A minibinder against a GNAT family N-acetyltransferase

The target was a GNAT family N-acetyltransferase from Pseudomonadota. The site comprised an exposed beta strand, the face of a neighbouring helix and several nearby loops.

Target sequence: MVNISNETAAVTERRLLRVTTQARVRFFAGTYAFLEFPLSSFPGAAHPDALALVRDDKVWSQLVPCEDAGQELFGVFRFHFPEHADNSGFVGWLAMRLKQRFGTGVFVTCGQNRDEGGIFDYWGVPASLASDVFADIQALVDGRMLGKIQDG

Starting binder, 92 residues: MDEFEEILEKLIEFLEKLRRVNFREEFFPVLFELYDALGLSSKRRSGWTMSMELKKNKARIRIKNRKGDEILLIAKLKDGKVDKYKIKARRR

This is the structural model for those sequences.
């Protein structure tokens, strides 16, 4: 039987607010889109600036800089955490926060960089919300929401 | 003047404008304005990317291309305004 750790929602939020202040976040200027190319066009169609390259059954999908208004455009940011940071539940918690605060869904795509703490992730939001979301993310990383909890 | 030097010149010009504003309070709108001022939204500048990190006292803006050319702006902030800055430029 798997042991169940009973972390209440309030305890989870405090832990994730703390651990987020340990993150290094980087915000990407401009807009990004997922552009597709046929499997047979790999590797030649892969863009060297791609932040992510994801295979589906008939296409590769690459996350690349894109200013074409005919595409769904995203603002992008990236987290790295220290290797020892307990960020379990971070993706779910932050995605829900962004949905609650801005009404938006997100994408998240991950990679590995052992020199930068291990698993890291790119996040995307609709380009029209990027400035407001970036400000909220910066406030979390700065620890501004921890001060509000302490007042409670 | 080549593309790298044009971008560097525009960056320096833009930073002199920023000394008079509260950079921290306006950082994200300013980032987007800088991106446009450097021409990075145009197809002619395809292959250049810009990103940033903002800490309490420091902002780091990185502009790089596919060849590995890189411009790194490091701005030290005092009371939200640019106090000092350094530009590190590397051509490959």
């Amino acid at each position: 039987m798997v042991n169940i750790s009973n972390e209440t929602a309030a305890v989870t939020e405090r832990r994730l607010l703390r651990v987020t202040t340990q993150a290094r976040v980087r915000f990407f200027a401009g807009t990004y889109a997922f552009l597709e190319f046929p499997l047979s066009s790999f590797p030649g169609a892969a863009h060297p600036d791609a932040l992510a390259l994801v295979r589906d059954d008939k296409v590769w999908s690459q996350l690349v800089p894109c200013e074409d208004a005919g595409q769904e455009l995203f603002g992008v940011f990236r987290f790295h955490f220290p290797e020892h940071a307990d960020n379990s539940g971070f993706v779910g918690w932050l995605a829900m926060r962004l949905k609650q605060r801005f009404g938006t869904g997100v994408f998240v795509t991950c990679g590995q960089n052992r020199d930068e703490g291990g698993i890291f992730d790119y996040w995307g939001v609709p380009a029209s919300l990027a400035s407001d979301v970036f400000a909220d993310i910066q406030a979390l990383v700065d620890g501004r929401m921890l001060g509000k909890i302490q007042d409670g | 003047m080549d593309e790298f030097e044009e971008i560097l010149e525009k960056l320096i010009e833009f930073l002199e404008k920023l000394r008079r504003v509260n950079f921290r309070e306006e950082f994200f709108p300013v980032l987007f304005e800088l991106y446009d001022a450097l021409g990075l939204s145009s197809k002619r500048r395809s292959g250049w990317t810009m990103s940033m990190e903002l800490k309490k006292n420091k902002a780091r803006i990185r502009i790089k291309n596919r060849k590995g050319d890189e411009i790194l702006l490091i701005a030290k902030l005092k009371d939200g305004k640019v106090d000092k800055y350094k530009i590190k430029a590397r051509r490959r």

Every structure and every effect on binding described here came from computation rather than experiment. In the starting model, the binder's first strand paired with the target's strand through backbone hydrogen bonds, binder M50 to target A29 and binder M52 to target F27. The binder's second helix lay against both that strand and the target helix carrying F134.

The first mutant carried S41F, at a binder loop serine that only grazed target E67. Upon this substitution, the complex was predicted to form far less readily than with the starting design. No reliable pose emerged, so contacts could not explain the loss, though the loop may have lacked room for a ring.

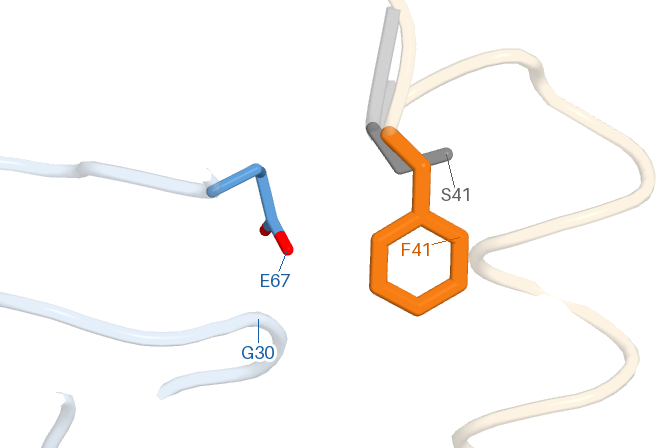
S41F overlaid on the earlier pose near target G30 and E67, with the old side chain gray, the new one orange and target residues blue. Only one of the repeated predictions is pictured each time, with dashes for its possible hydrogen bonds; a bond that most other predictions lack is treated as absent in the text.

R66T replaced a binder loop arginine that lay against target P48 and D49 and formed a salt bridge with the latter. Edited this way, the binder was expected to bind more strongly, and it became the current lead. Threonine kept both packing contacts without the salt bridge, suggesting that a compact side chain suited this loop better than a long, flexible one.

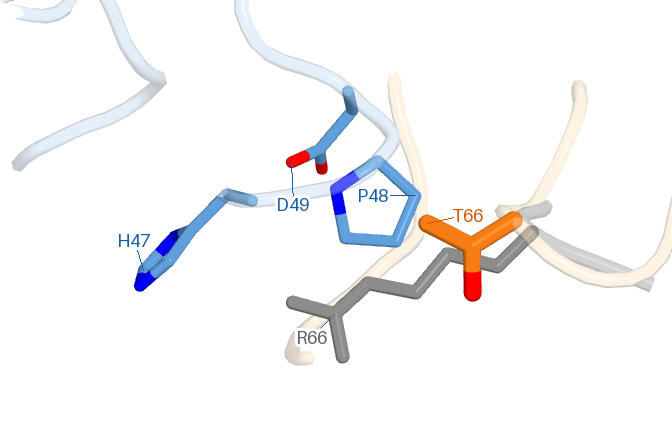
R66T beside target H47, P48 and D49.

D2S changed an aspartate near the binder's amino terminus that had no persistent contact with the target. The mutant behaved in the model much like the current lead and was not kept. Serine found no partner either.

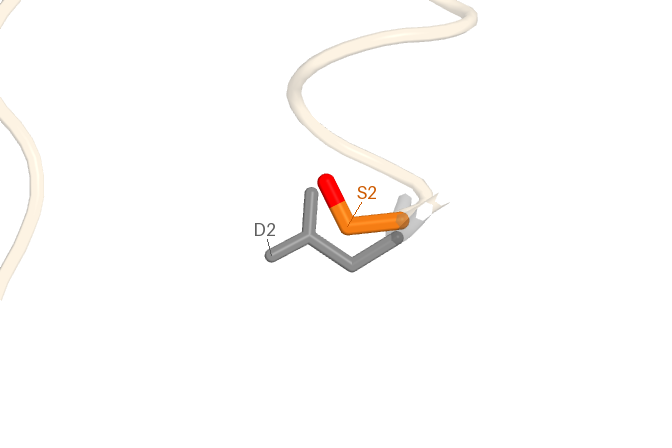
D2S, with no target residue close enough to draw.

S51H altered the binder's first strand, where serine hydrogen-bonded to target R26 and nestled against R26 and F28. With this substitution, the computed complex formed far less readily. The mutant could not be placed with confidence, perhaps because the histidine ring was too bulky for the space beside those side chains.

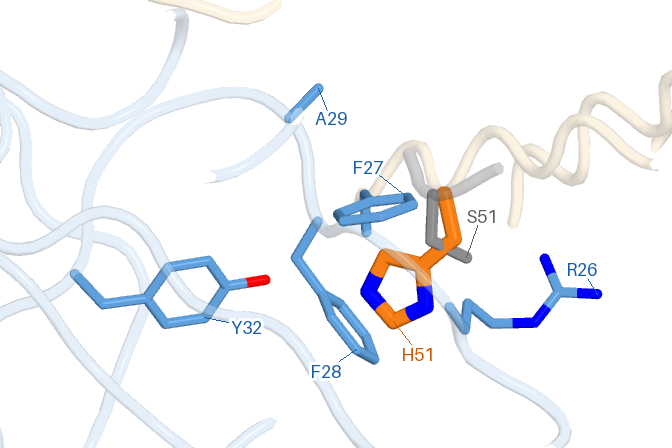
S51H overlaid on the earlier pose near target R26, F28 and Y32.

R60K exchanged one basic residue for another on the binder's second strand, where arginine just brushed target R26. So edited, the binder was predicted to bind about as strongly, and the lead stayed unchanged. Lysine made no lasting contact and preserved the charge, which probably explained the indifference.

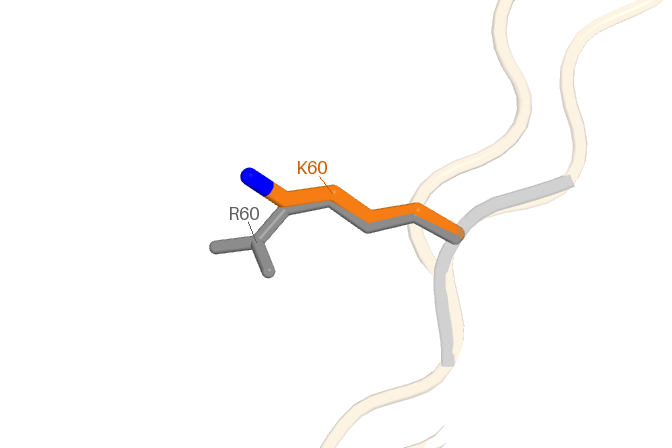
R60K, with no target residue in drawing range.

Y35L replaced a tyrosine on the binder's second helix that covered target A29 and G30 and hydrogen-bonded to E67. This mutant was modelled as a severely compromised binder. Leucine touched only A29, and binder F32 also lost its contact with target F134. The flat ring probably fitted over the two small residues while carrying its hydroxyl out to the glutamate, which a branched aliphatic chain could not do.

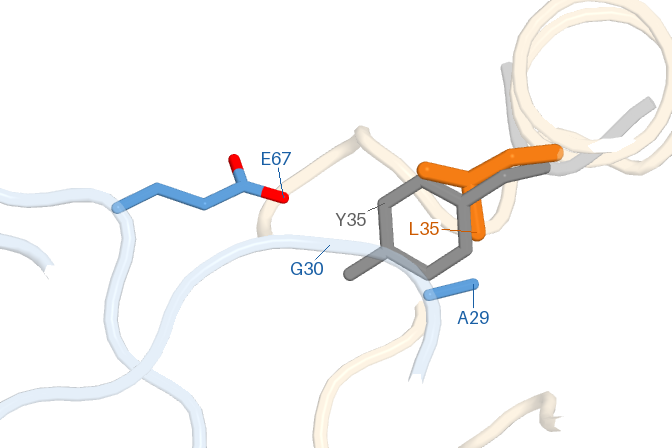
Y35L beside target A29, G30 and E67.

E53G removed a glutamate on the binder's first strand that formed a salt bridge with target R26. Upon this change, the complex was predicted to form far less readily. No dependable pose remained. Glycine gave up the charge pairing and may also have loosened the strand.

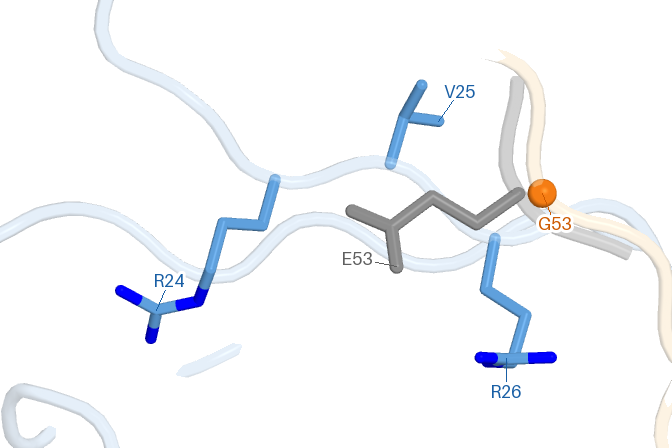
E53G overlaid on the earlier pose near target R24, V25 and R26.

F27W/E53K changed the same glutamate together with binder F27, a second-helix residue then resting on the target's own F27. With both substitutions, the binder was expected to bind far less strongly, and it had no convincing pose. A lysine facing target R24 and R26 was plausibly repelled, but its effect could not be separated from the tryptophan's.

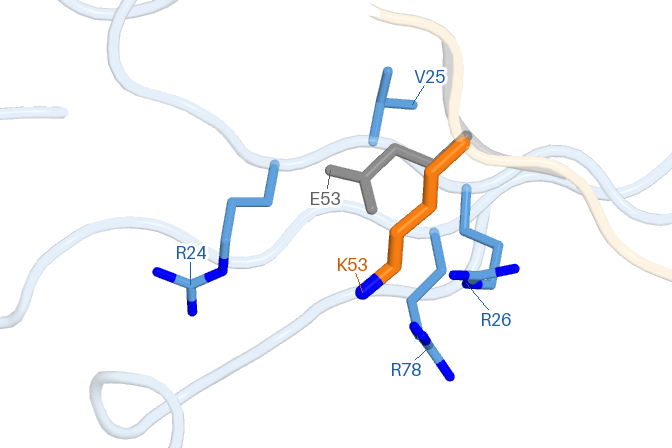
E53K overlaid on the earlier pose near target R24, R26 and R78.

L54K replaced a leucine on the binder's first strand that leaned on target Q138 and hydrogen-bonded to it through the backbone. The mutant was computed to be roughly equivalent to the current lead and was set aside. Lysine lost the packing but kept the hydrogen bond, so the side chain appeared to matter little.

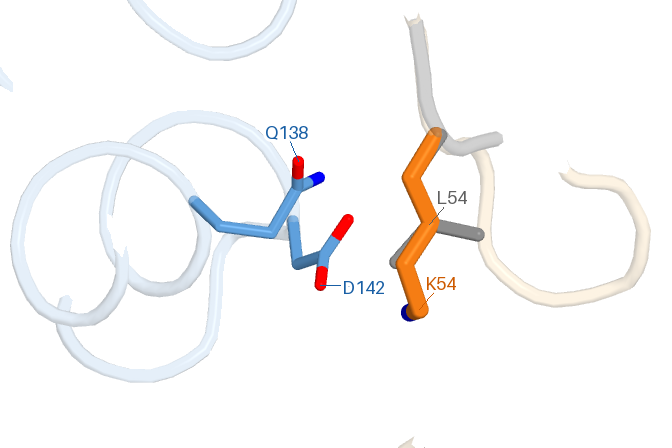
L54K beside target Q138 and D142.

Y35A returned to the binder tyrosine that spanned target A29, G30 and E67. With alanine there, the modelled complex formed less readily. The methyl group scarcely reached A29, while binder S42 gained a backbone hydrogen bond to target E67. That bond may have made the loss milder than with leucine, but neither replacement matched tyrosine.

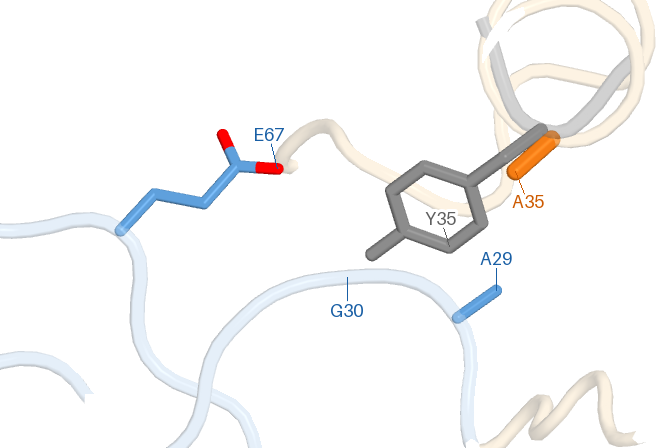
Y35A beside target A29, G30 and E67.

L31F/R60E changed a leucine on the binder's second helix that touched target A29, along with the arginine at the fringe of target R26. Edited at both positions, the binder was predicted to bind more strongly and became the current lead, with R66T retained. Binder F31 spread across target F27, F28 and A29, and E60 formed a salt bridge with target R26. Binder R24 also no longer sat close to the like-charged target R144. Broader packing and better charge matching could both have helped, and neither substitution was tested alone.

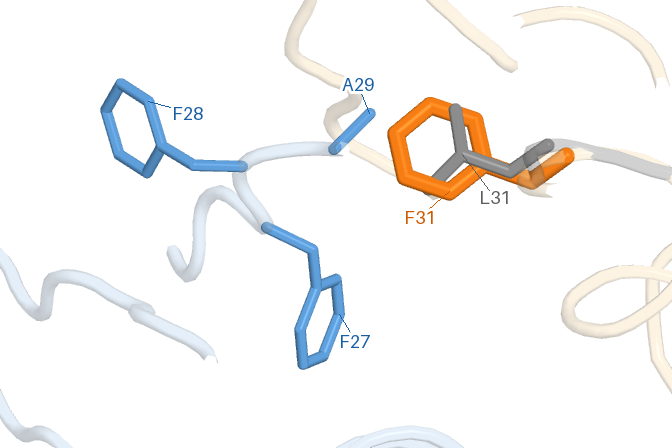
L31F beside target F27, F28 and A29.

E60Q swapped the binder's new glutamate, paired with target R26, for its neutral amide. The mutant behaved in the calculation as a poorer binder than the current lead. Glutamine held R26 by a hydrogen bond instead, and binder R24 again approached target R144. Since the two side chains were similar in size, the result pointed to a benefit from negative charge at position 60.

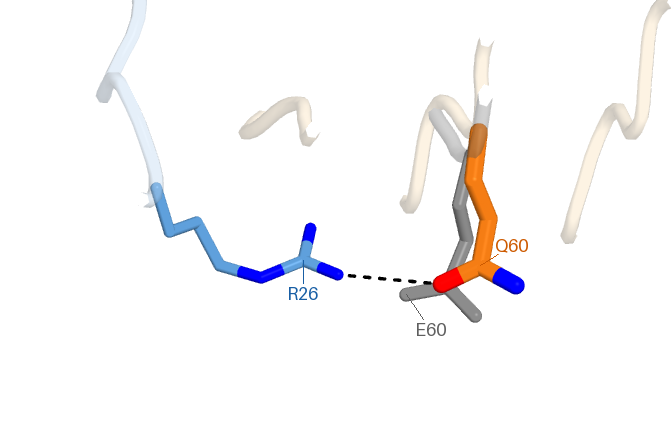
E60Q beside target R26.

L54F put a ring in place of the binder leucine that lay against target Q138. Upon this substitution, the predicted complex formed about as readily, and leucine was retained. Phenylalanine kept both the packing and the backbone bond. Binder E53 gained packing against target R24, and binder K55 hydrogen-bonded to the backbone of target T21 and A23. These additions brought no evident gain, for reasons the contacts did not reveal.

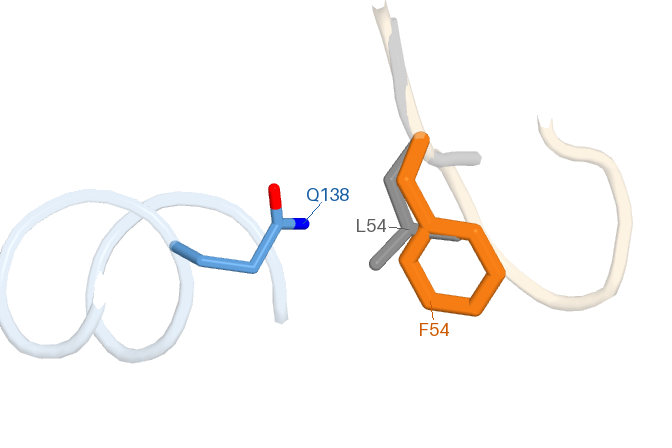
L54F beside target Q138.

S51D revisited the binder serine that touched target F28 and hydrogen-bonded to R26. With this change, the binder was expected to bind about as strongly, so serine stayed. Aspartate formed a salt bridge with R26 and still touched F28. It was presumably small enough to fit where histidine was not, but with binder E53 and E60 already near R26, another acid may have had little to add.

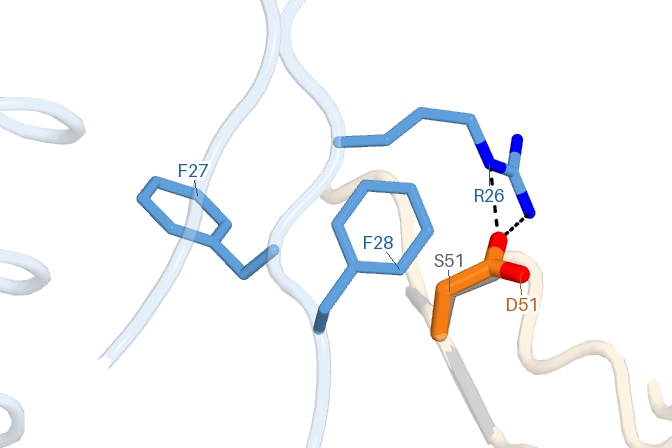
S51D beside target R26, F27 and F28.

F27A trimmed a phenylalanine on the binder's second helix that, in the current lead, no longer made consistent contact with the target. The mutant was modelled as an improved binder and took over as the lead. Alanine made no steady contact either, so the interface offered no direct explanation. Removing the ring might have eased crowding around binder F31, one helical turn away.

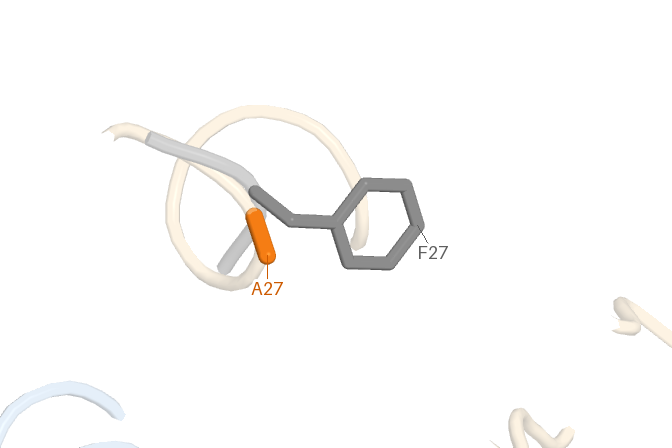
Binder substitution F27A, with no target residue near enough to show.

F28V altered the next binder residue, whose ring sat among target F27, S131, F134, A135 and Q138. Upon this substitution, the complex was predicted to form less readily. Valine reached only F134. Binder L54 traded its backbone bond to target Q138 for one to V25, while binder R24 gained a backbone bond to target R144 and binder E53 packed against target R24. These adjustments apparently failed to make up for the ring that had bridged the target's strand and helix.

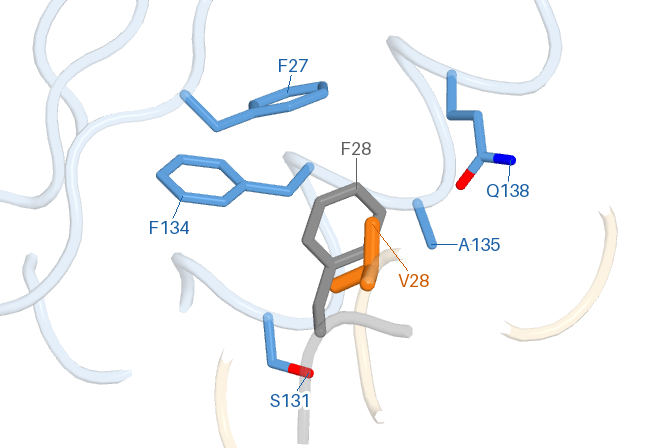
F28V beside target F27, S131, F134, A135 and Q138.

The best design overall was F27A/L31F/R60E/R66T, which had a confidently modelled interface and was predicted to bind far better than the starting binder.

Final sequence: MDEFEEILEKLIEFLEKLRRVNFREEAFPVFFELYDALGLSSKRRSGWTMSMELKKNKAEIRIKNTKGDEILLIAKLKDGKVDKYKIKARRR

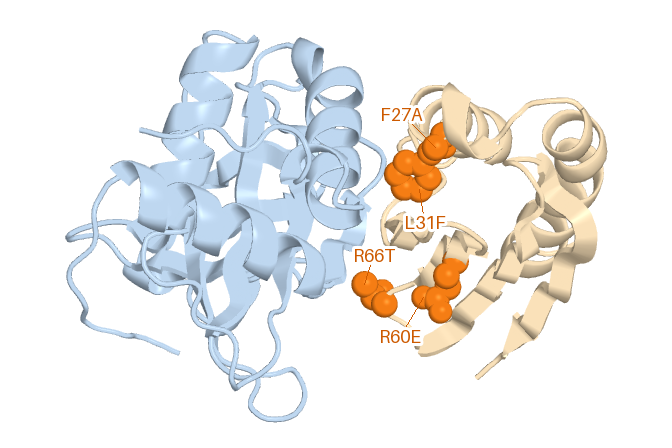
The whole final complex, with the target pale blue, the binder pale orange and side chains that differ from the start as orange spheres.

Taken together, the predictions favored a binder that paired its backbone with the target's strand at positions 50 and 52 and laid an aromatic helix face alongside. On that face, binder F28 bridged the target's strand and helix, F32 lay on the helix, and Y35 covered target A29 and G30 while reaching E67. Binder F31 broadened the packing, although its own contribution was never isolated. Opposite target R24 and R26, the models preferred glutamates at binder positions 53 and 60, with a small polar residue, serine or aspartate, at 51. They also favored a compact threonine at 66 and alanine at 27, while position 54 accepted quite different side chains. They argued against bulky rings at 41 or 51, smaller aliphatic residues at 28 or 35, and the loss of negative charge facing the target's arginines.